Student: The target is histidinol-phosphatase from Lentisphaerota, with this sequence: MLIDYHTHTYLCKHAEGMPEEYLAQAEAQGLSELGIADHLPWPSGYDPDCRMNASEFPKYKKIVEELRRKSRKVTVRYAVELDWVPGKMNEVMTNIRGEEFDYIIGSIHYIDSFPFDNPNAIPAWKKNSAAPDKIWDRYAELLLDFVDFGCFDIIGHPDLPKKFGFYPRSMDSFNKKMNEVFELAGKKNMAIEINTSGLRKPVKEMYPSLELLKMAKANGMLLSLGSDAHRPQDVASDFPEAIKLADDAGFDSVVSFNRRAPSLVPLG

The starting minibinder is: MRLSIKELVELLKKYADIDEKVEDFLWIAEYYLREYEAGNYRDDTRPSGATVSEEKFEEIMRKFQRQTAKYLKENLGIDIEPK

Predicted starting complex, target first:
Amino acid sequence: MLIDYHTHTYLCKHAEGMPEEYLAQAEAQGLSELGIADHLPWPSGYDPDCRMNASEFPKYKKIVEELRRKSRKVTVRYAVELDWVPGKMNEVMTNIRGEEFDYIIGSIHYIDSFPFDNPNAIPAWKKNSAAPDKIWDRYAELLLDFVDFGCFDIIGHPDLPKKFGFYPRSMDSFNKKMNEVFELAGKKNMAIEINTSGLRKPVKEMYPSLELLKMAKANGMLLSLGSDAHRPQDVASDFPEAIKLADDAGFDSVVSFNRRAPSLVPLG
Amino acid sequence: MRLSIKELVELLKKYADIDEKVEDFLWIAEYYLREYEAGNYRDDTRPSGATVSEEKFEEIMRKFQRQTAKYLKENLGIDIEPK
Repeated sequence: MLIDYHTHTYLCKHAEGMPEEYLAQAEAQGLSELGIADHLPWPSGYDPDCRMNASEFPKYKKIVEELRRKSRKVTVRYAVELDWVPGKMNEVMTNIRGEEFDYIIGSIHYIDSFPFDNPNAIPAWKKNSAAPDKIWDRYAELLLDFVDFGCFDIIGHPDLPKKFGFYPRSMDSFNKKMNEVFELAGKKNMAIEINTSGLRKPVKEMYPSLELLKMAKANGMLLSLGSDAHRPQDVASDFPEAIKLADDAGFDSVVSFNRRAPSLVPLG
Repeated sequence: MRLSIKELVELLKKYADIDEKVEDFLWIAEYYLREYEAGNYRDDTRPSGATVSEEKFEEIMRKFQRQTAKYLKENLGIDIEPK
């Protein structure tokens, strides 16, 4: 069984192709499920060049409904990618109340206002030898807060700070914090995402590392696979490698979500 | 003077030891030069980091070069523009 739970639409202003093309690729790749999980438009004013306008959210829902009607073999899931924005989550929760998402991906793209995965952040990464230590620790702290808040189902690209190849001098502090994150997430029946897009980034590694994935497994987390496709041809990209990573970490199943309710589906 | 990304890197190296912001721009420029020469055309300024055409990648680089040129003119009196 092949499931891709992280794909986008042109509504995010940086993805290409029509939604039907993503579905066609999912069918060609033999997917059993395709999740549409575009960037949520709330909170107001947050990162507006990379997500749909709030007024477009009804159109987003209609796109997913139309894909469901058109699909012959692939189950299409209605989802979103939700960013942690401390201090603004009440607005977010108010605006999505009543939505019948199948799942919600939770992501960290900013440490406060610092866009750590943007080339403009490279100087901050290189400022001194301790900078990666601090940045990775702060990321883990934010992720723990987000999991504790608990409004999502899947931890997206959990070691995104590695995107440009900047690592802490020692992983010990980060790993200790991430064990706390995964313990809490496991108790909440959350999934960890293997995100293949990292193979297409400067680091050329899937998110997360095998070490983190083993830690998540040991803490009872579920597994999700995502291509983070922003072009139709990227749907299910590199999934043979993702399946091998999952197997190496001891996972034999991925999660399927139906209206936030998880069930296990065998890998392969 | 009109500069390629490679020529911009060489120019920034000349001033990086006397201006902290120039050193910052140098590090970003080196990233762009490295990816451009390797044919790794991605828009890493967006969360997706999606593959883009060479033409689009050059446009992204020129935007960065214009930001750098503005700083150089206003703070060091150096007048350049992207090729």

Tutor: All the structures and changes in binding we discuss are computed, and no measurement confirms them.

Student: The binder's Tyr31, in helix 2, rests against the target's Pro119, Ile122 and Phe164. What would you expect Y31Q to do to binding, if anything?

Tutor: Probably weaken it greatly. No reliable pose is predicted for this design, so the start remains the baseline. Those three target residues form a hydrophobic patch, which a small polar amide presumably covers much less well than an aromatic ring.

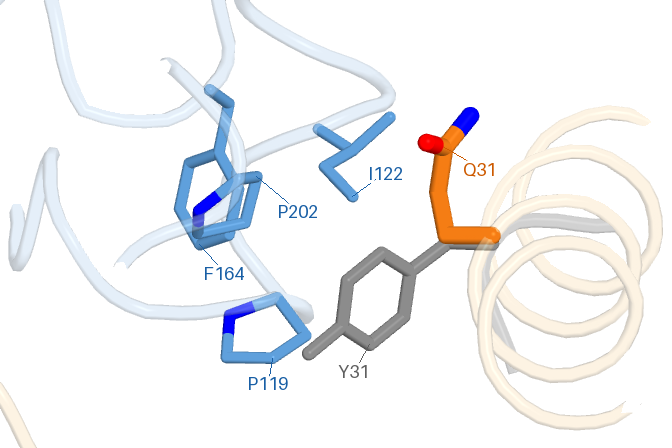
Y31Q is overlaid on the earlier pose beside the target's Pro119, Ile122 and Phe164, with the old side chain gray, the new one orange and target residues blue. Each close-up shows one of several predicted models, with close polar atoms joined by dashes; the text goes by what most predictions agree on, which may be fewer bonds.

Student: The binder's loop residue Arg46 touches the target's His14 and Cys50 and hydrogen-bonds to the backbone of its Asp49. Gln65, in binder helix 3, has no stable contact. What's the verdict on R46K+Q65M?

Tutor: Favorable: stronger predicted binding, making this the baseline. Lys46 keeps only the His14 contact, and Met65 makes no lasting one. The contacts don't explain the gain, and neither mutation can be credited alone.

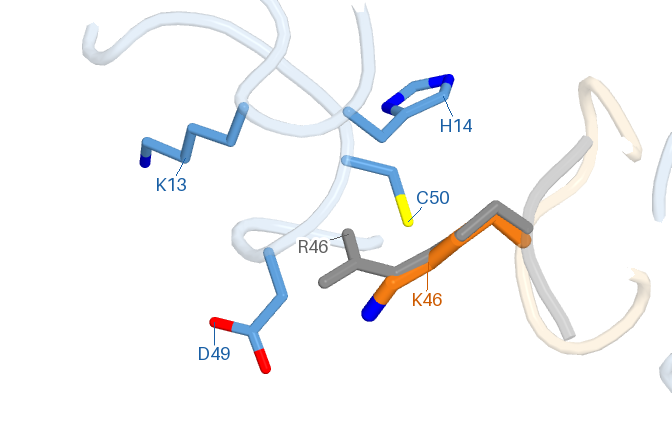
R46K is shown with the target's His14, Asp49 and Cys50.

Student: So the binder's Lys46 touches just the target's His14. How would you characterise the impact of K46Y on the bound state?

Tutor: It is predicted to be destabilised, so Lys46 stays. Tyrosine reaches the target's Asp49 and Cys50 as well as His14, but touching more need not help. Perhaps a flexible, positive side chain suits the vicinity of that acidic residue better than a rigid ring.

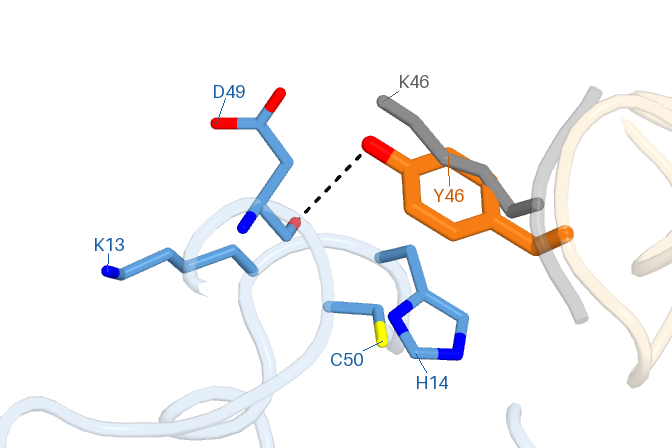
K46Y is shown beside the target's His14, Asp49 and Cys50.

Student: In the same binder loop, Ser48 lies against the target's His230, and its backbone hydrogen-bonds to the target's Lys201. Would you expect S48G to help engagement?

Tutor: Yes, it should help, and this design becomes the baseline. Gly48 gives up the His230 contact but keeps the Lys201 bond, while the binder's Pro47 gains a backbone hydrogen bond to the target's His14. Glycine allows backbone angles other residues resist, which may let the loop settle more snugly.

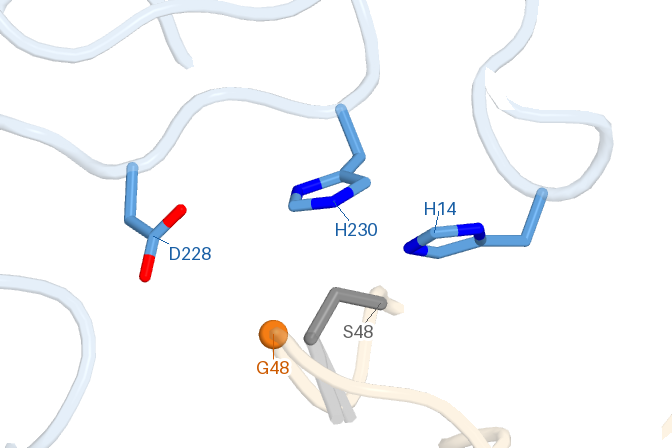
S48G is shown with the target's His14, Asp228 and His230.

Student: The binder's Arg42, also in the loop, hydrogen-bonds to the backbone of the target's Arg200 and touches Lys201 and Pro202. The binder's Asp44 meets the target's Pro119 and forms a salt bridge with Lys163. How does R42Y+D44E affect binding strength?

Tutor: Predicted strength decreases, and the baseline stands. Tyr42 leans on the target's Arg200 and hydrogen-bonds to Lys204, while Glu44 adds a Phe164 contact and a salt bridge to Lys201. However, the arginine's hydrogen bond disappears, as does the one from the binder's Gly48. Those losses may outweigh the gains, though this design cannot separate the two mutations.

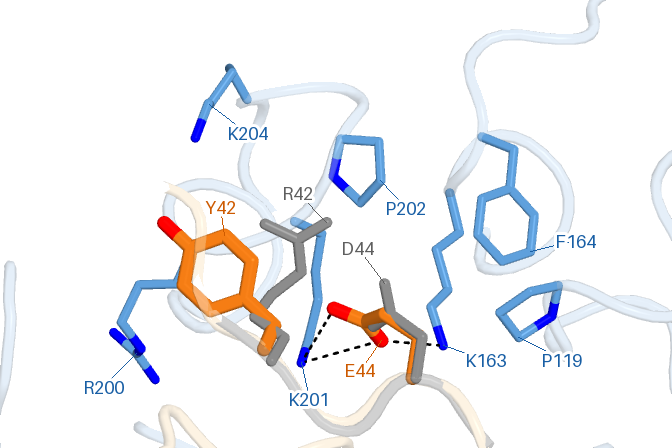
R42Y+D44E is shown among the target's Lys163, Phe164, Arg200, Lys201 and Lys204.

Student: The binder's Glu35, in helix 2, only grazes the target's Pro202, and its loop residue Gly49 makes a backbone hydrogen bond to the target's Lys201. What would you expect from E35L+G49A?

Tutor: Probably much weaker binding, so neither is kept. Leu35 has no stable contact. Ala49 retains its bond, but the binder's Gly48 loses its own. The target's Lys201 gains a salt bridge with the binder's Asp44, yet also sits near the like charge of the binder's Arg42, which now presses on the target's Arg200. Either the added methyl group or the lost acid could be unsettling the loop.

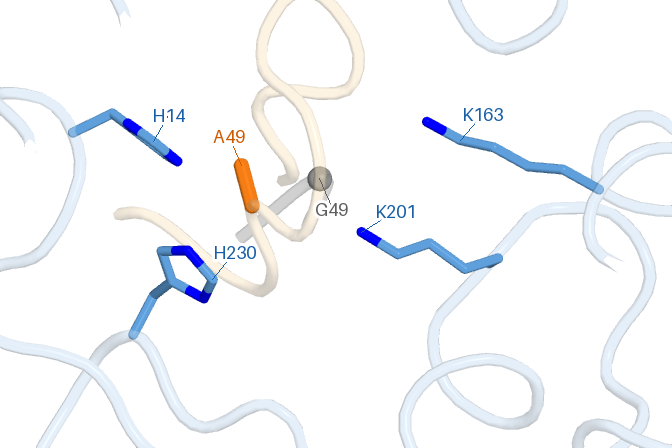
G49A is shown with the target's His14, Lys163, Lys201 and His230.

Student: What's the verdict on E35Q alone, at that binder position that just brushes the target's Pro202?

Tutor: Very unfavorable: far weaker predicted binding, so Glu35 stays. Gln35 makes no lasting contact, and the binder's Arg42 again presses on the target's Arg200. Direct contacts hardly explain such a drop. Since glutamine is similar in size but neutral, I infer that the charge matters, perhaps by positioning Arg42 or offsetting the target's nearby positive residues.

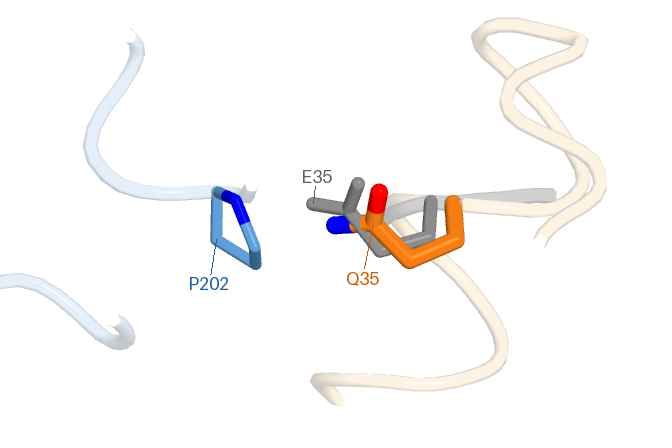
E35Q is shown near the target's Pro202.

Student: Back to the binder's Arg42, with its bond to the target's Arg200 backbone and its contacts with Lys201 and Pro202. How does R42L affect the bound state?

Tutor: The prediction is that it is destabilised, and we keep Arg42. Leucine lies against the target's Arg200 and Lys201 but loses Pro202. Its side chain cannot donate a hydrogen bond, which likely accounts for part of the cost.

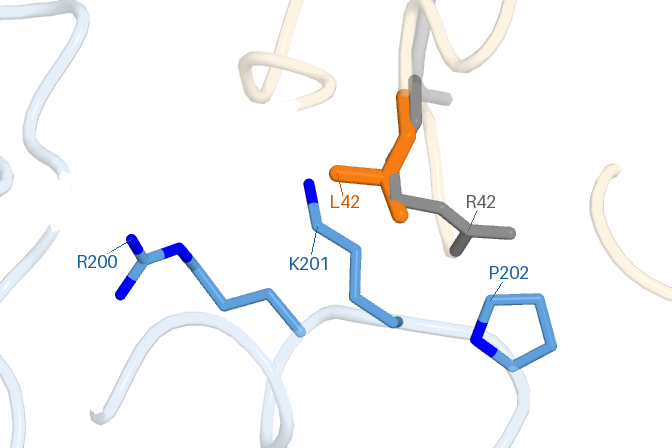
R42L is shown beside the target's Arg200, Lys201 and Pro202.

Student: The binder's Ile28, in helix 2, sits on the target's Pro123. Would you expect I28M to help engagement?

Tutor: No, it should hinder it severely, so the baseline is unchanged. Met28 touches the target's Pro119 instead. Both side chains are hydrophobic, so shape is the likely issue: compact, branched isoleucine may seat the helix in a way that long, flexible methionine cannot.

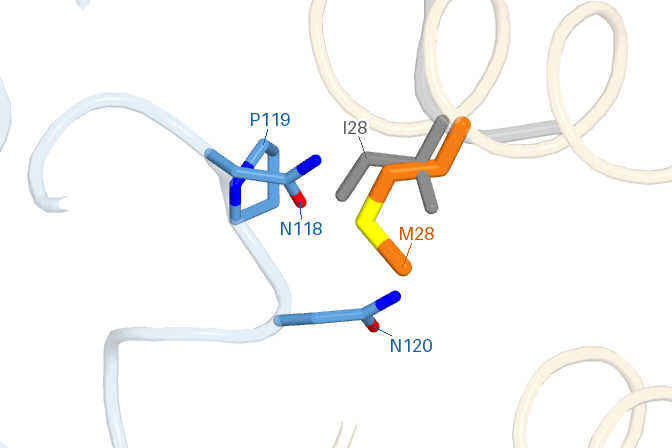
I28M is shown by the target's Asn118, Pro119 and Asn120, with the old binder overlaid on the new pose.

Student: Thr68, in binder helix 3, has no persistent contact with the target. What is the impact of T68V on binding strength?

Tutor: Predicted strength is essentially unaffected, and the mutation isn't adopted. Val68 doesn't engage the target either. Swapping a hydroxyl for a methyl away from the interface seems to matter little.

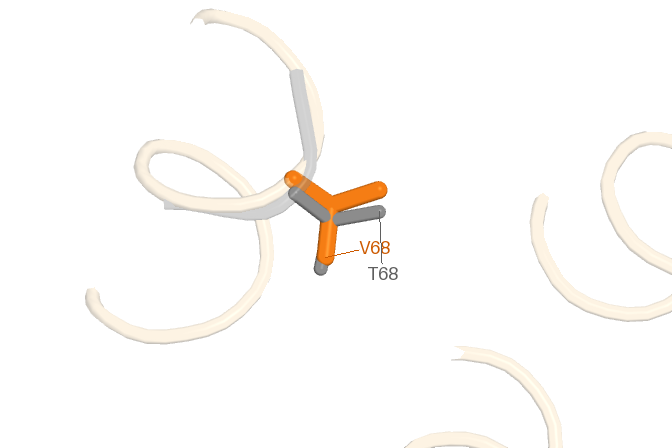
T68V is shown with no target residue close enough to draw.

Student: The binder's Asp24, in helix 2, touches the target's Pro123, while its Glu35 skims the target's Pro202. What would you expect D24S+E35L to do?

Tutor: Probably weaken binding greatly, so both are dropped. Ser24 still touches Pro123, and Leu35 has no stable contact. The binder's Ala50 comes off the target's His230, and its Arg42 once more presses on the target's Arg200. Every design lacking Glu35 has fared very poorly, so I suspect that loss, although the serine's share is unknown.

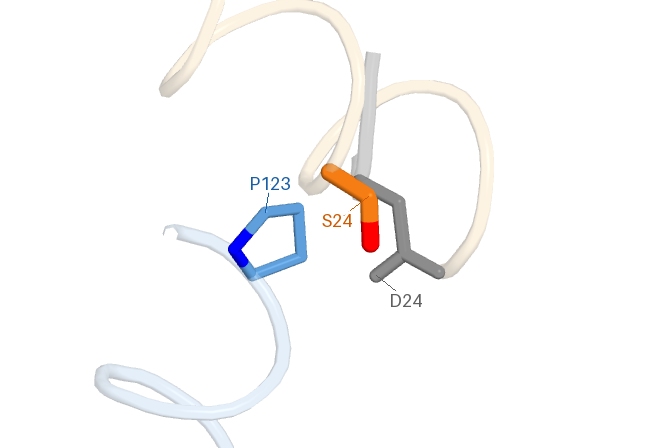
D24S is shown beside the target's Pro123.

Student: What's the verdict on R42Y by itself, replacing the binder arginine that bonds to the target's Arg200 and touches Lys201 and Pro202?

Tutor: Unfavorable: weaker predicted binding, and Arg42 remains. Tyr42 only rests on Arg200. Like leucine, it fails to reproduce the backbone hydrogen bond, suggesting that arginine's reach and donor groups matter. This mutation could therefore explain the R42Y+D44E result, leaving the effect of D44E unresolved.

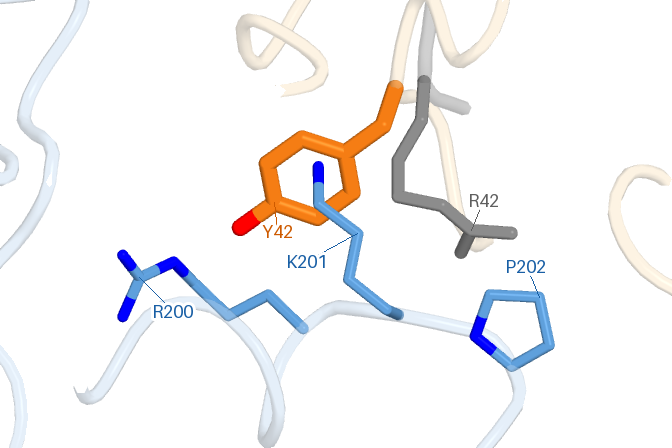
R42Y is shown with the target's Arg200, Lys201 and Pro202.

Student: The binder's loop residue Thr51 lies against the target's Arg231. What does T51P do to the bound state?

Tutor: It is predicted to be strongly destabilised, with no dependable pose, so Thr51 stays. Proline restricts the backbone and removes its amide hydrogen, which may prevent the loop from adopting its binding shape.

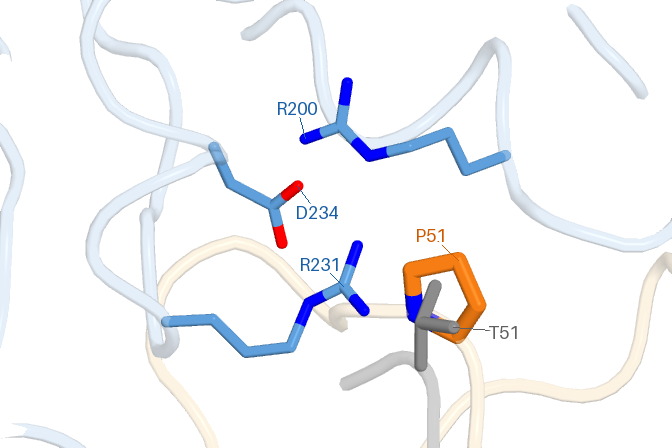
T51P is overlaid on the earlier pose near the target's Arg200, Arg231 and Asp234.

Student: The binder's Asp24 touches the target's Pro123, and its loop residue Ala50 touches the target's His230. Would D24T+A50M help engagement?

Tutor: No, it should hinder it, and the baseline holds. Thr24 keeps the Pro123 contact, while Met50 keeps His230 and extends to the target's Ala15 and Glu16. The larger side chain might crowd the loop, but the contacts show no clear cause, and either mutation could be responsible.

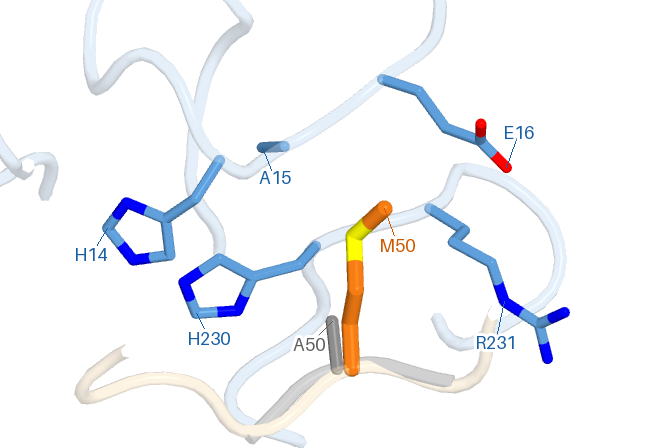
A50M is shown with the target's Ala15, Glu16 and His230.

Student: Return to the binder's Tyr31, on the target's Pro119, Ile122 and Phe164. How does Y31V affect binding strength?

Tutor: Predicted strength falls sharply and no convincing pose emerges, so we keep Tyr31. Valine is hydrophobic, yet fares as poorly as glutamine. The patch apparently needs the size and broad face of the ring.

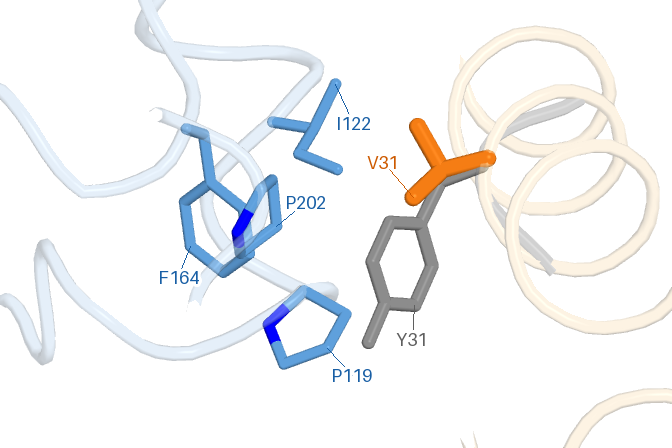
Y31V is overlaid on the earlier pose by the target's Pro119, Ile122 and Phe164.

Student: And what would you expect from D24Y, where the binder's aspartate meets the target's Pro123?

Tutor: Probably no real change in binding, so it isn't carried forward. Tyr24 still touches Pro123, and the binder's Trp27 gains a contact with the target's Lys127. The position evidently tolerates a large neutral residue, which hints that the partner mutations mattered more in the D24S and D24T designs, without proving it.

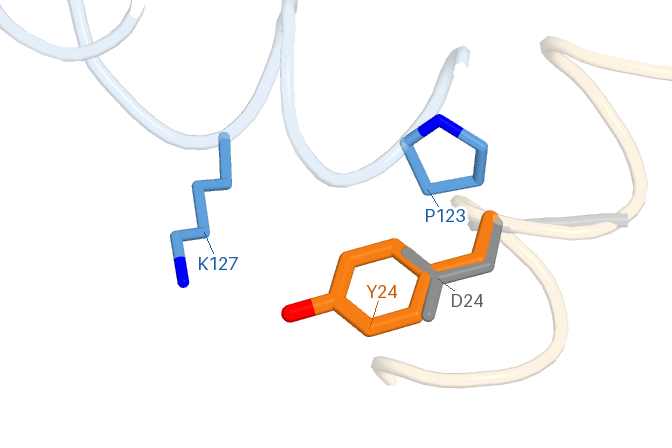
D24Y is shown with the target's Pro123 and Lys127.

Student: Which design is best overall?

Tutor: The one carrying R46K+Q65M+S48G, which has a confidently modelled interface and is predicted to bind far better than the start. Its sequence is: MRLSIKELVELLKKYADIDEKVEDFLWIAEYYLREYEAGNYRDDTKPGGATVSEEKFEEIMRKFMRQTAKYLKENLGIDIEPK

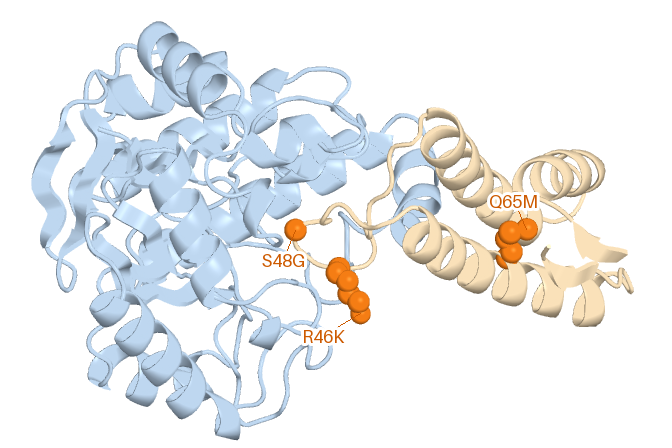
The final complex is shown with the target pale blue, the binder pale orange and the side chains that differ from the start as orange spheres.

Student: What does this target want from a binder?

Tutor: The predictions favor two gripping elements. In binder helix 2, the large aromatic Tyr31 covers the target's Pro119, Ile122 and Phe164, and the branched Ile28 sits on its Pro123. The binder's Trp27, never varied, meets the target's Pro123 and Lys126. An acid is favored at binder position 35 despite minimal contact, while position 24 seems more permissive.

In the binder loop, Arg42 bonds to the backbone of the target's Arg200, Asp44 pairs with the target's Lys163, and lysine is preferred over tyrosine at 46, beside the target's His14. The backbone does much of the rest: the binder's Thr45 bonds to the target's Asn118, Pro47 to His14, and Gly48 and Gly49 to Lys201. The binder's Ala50 and Thr51 then rest on the target's His230 and Arg231.

The predictions argue against shrinking the binder's Tyr31, neutralising Glu35, replacing Arg42 with leucine or tyrosine, or placing methionine at 28 or proline at 51. They favor a glycine-rich loop that keeps its hydrogen bonds over bulkier side chains that merely touch more of the target.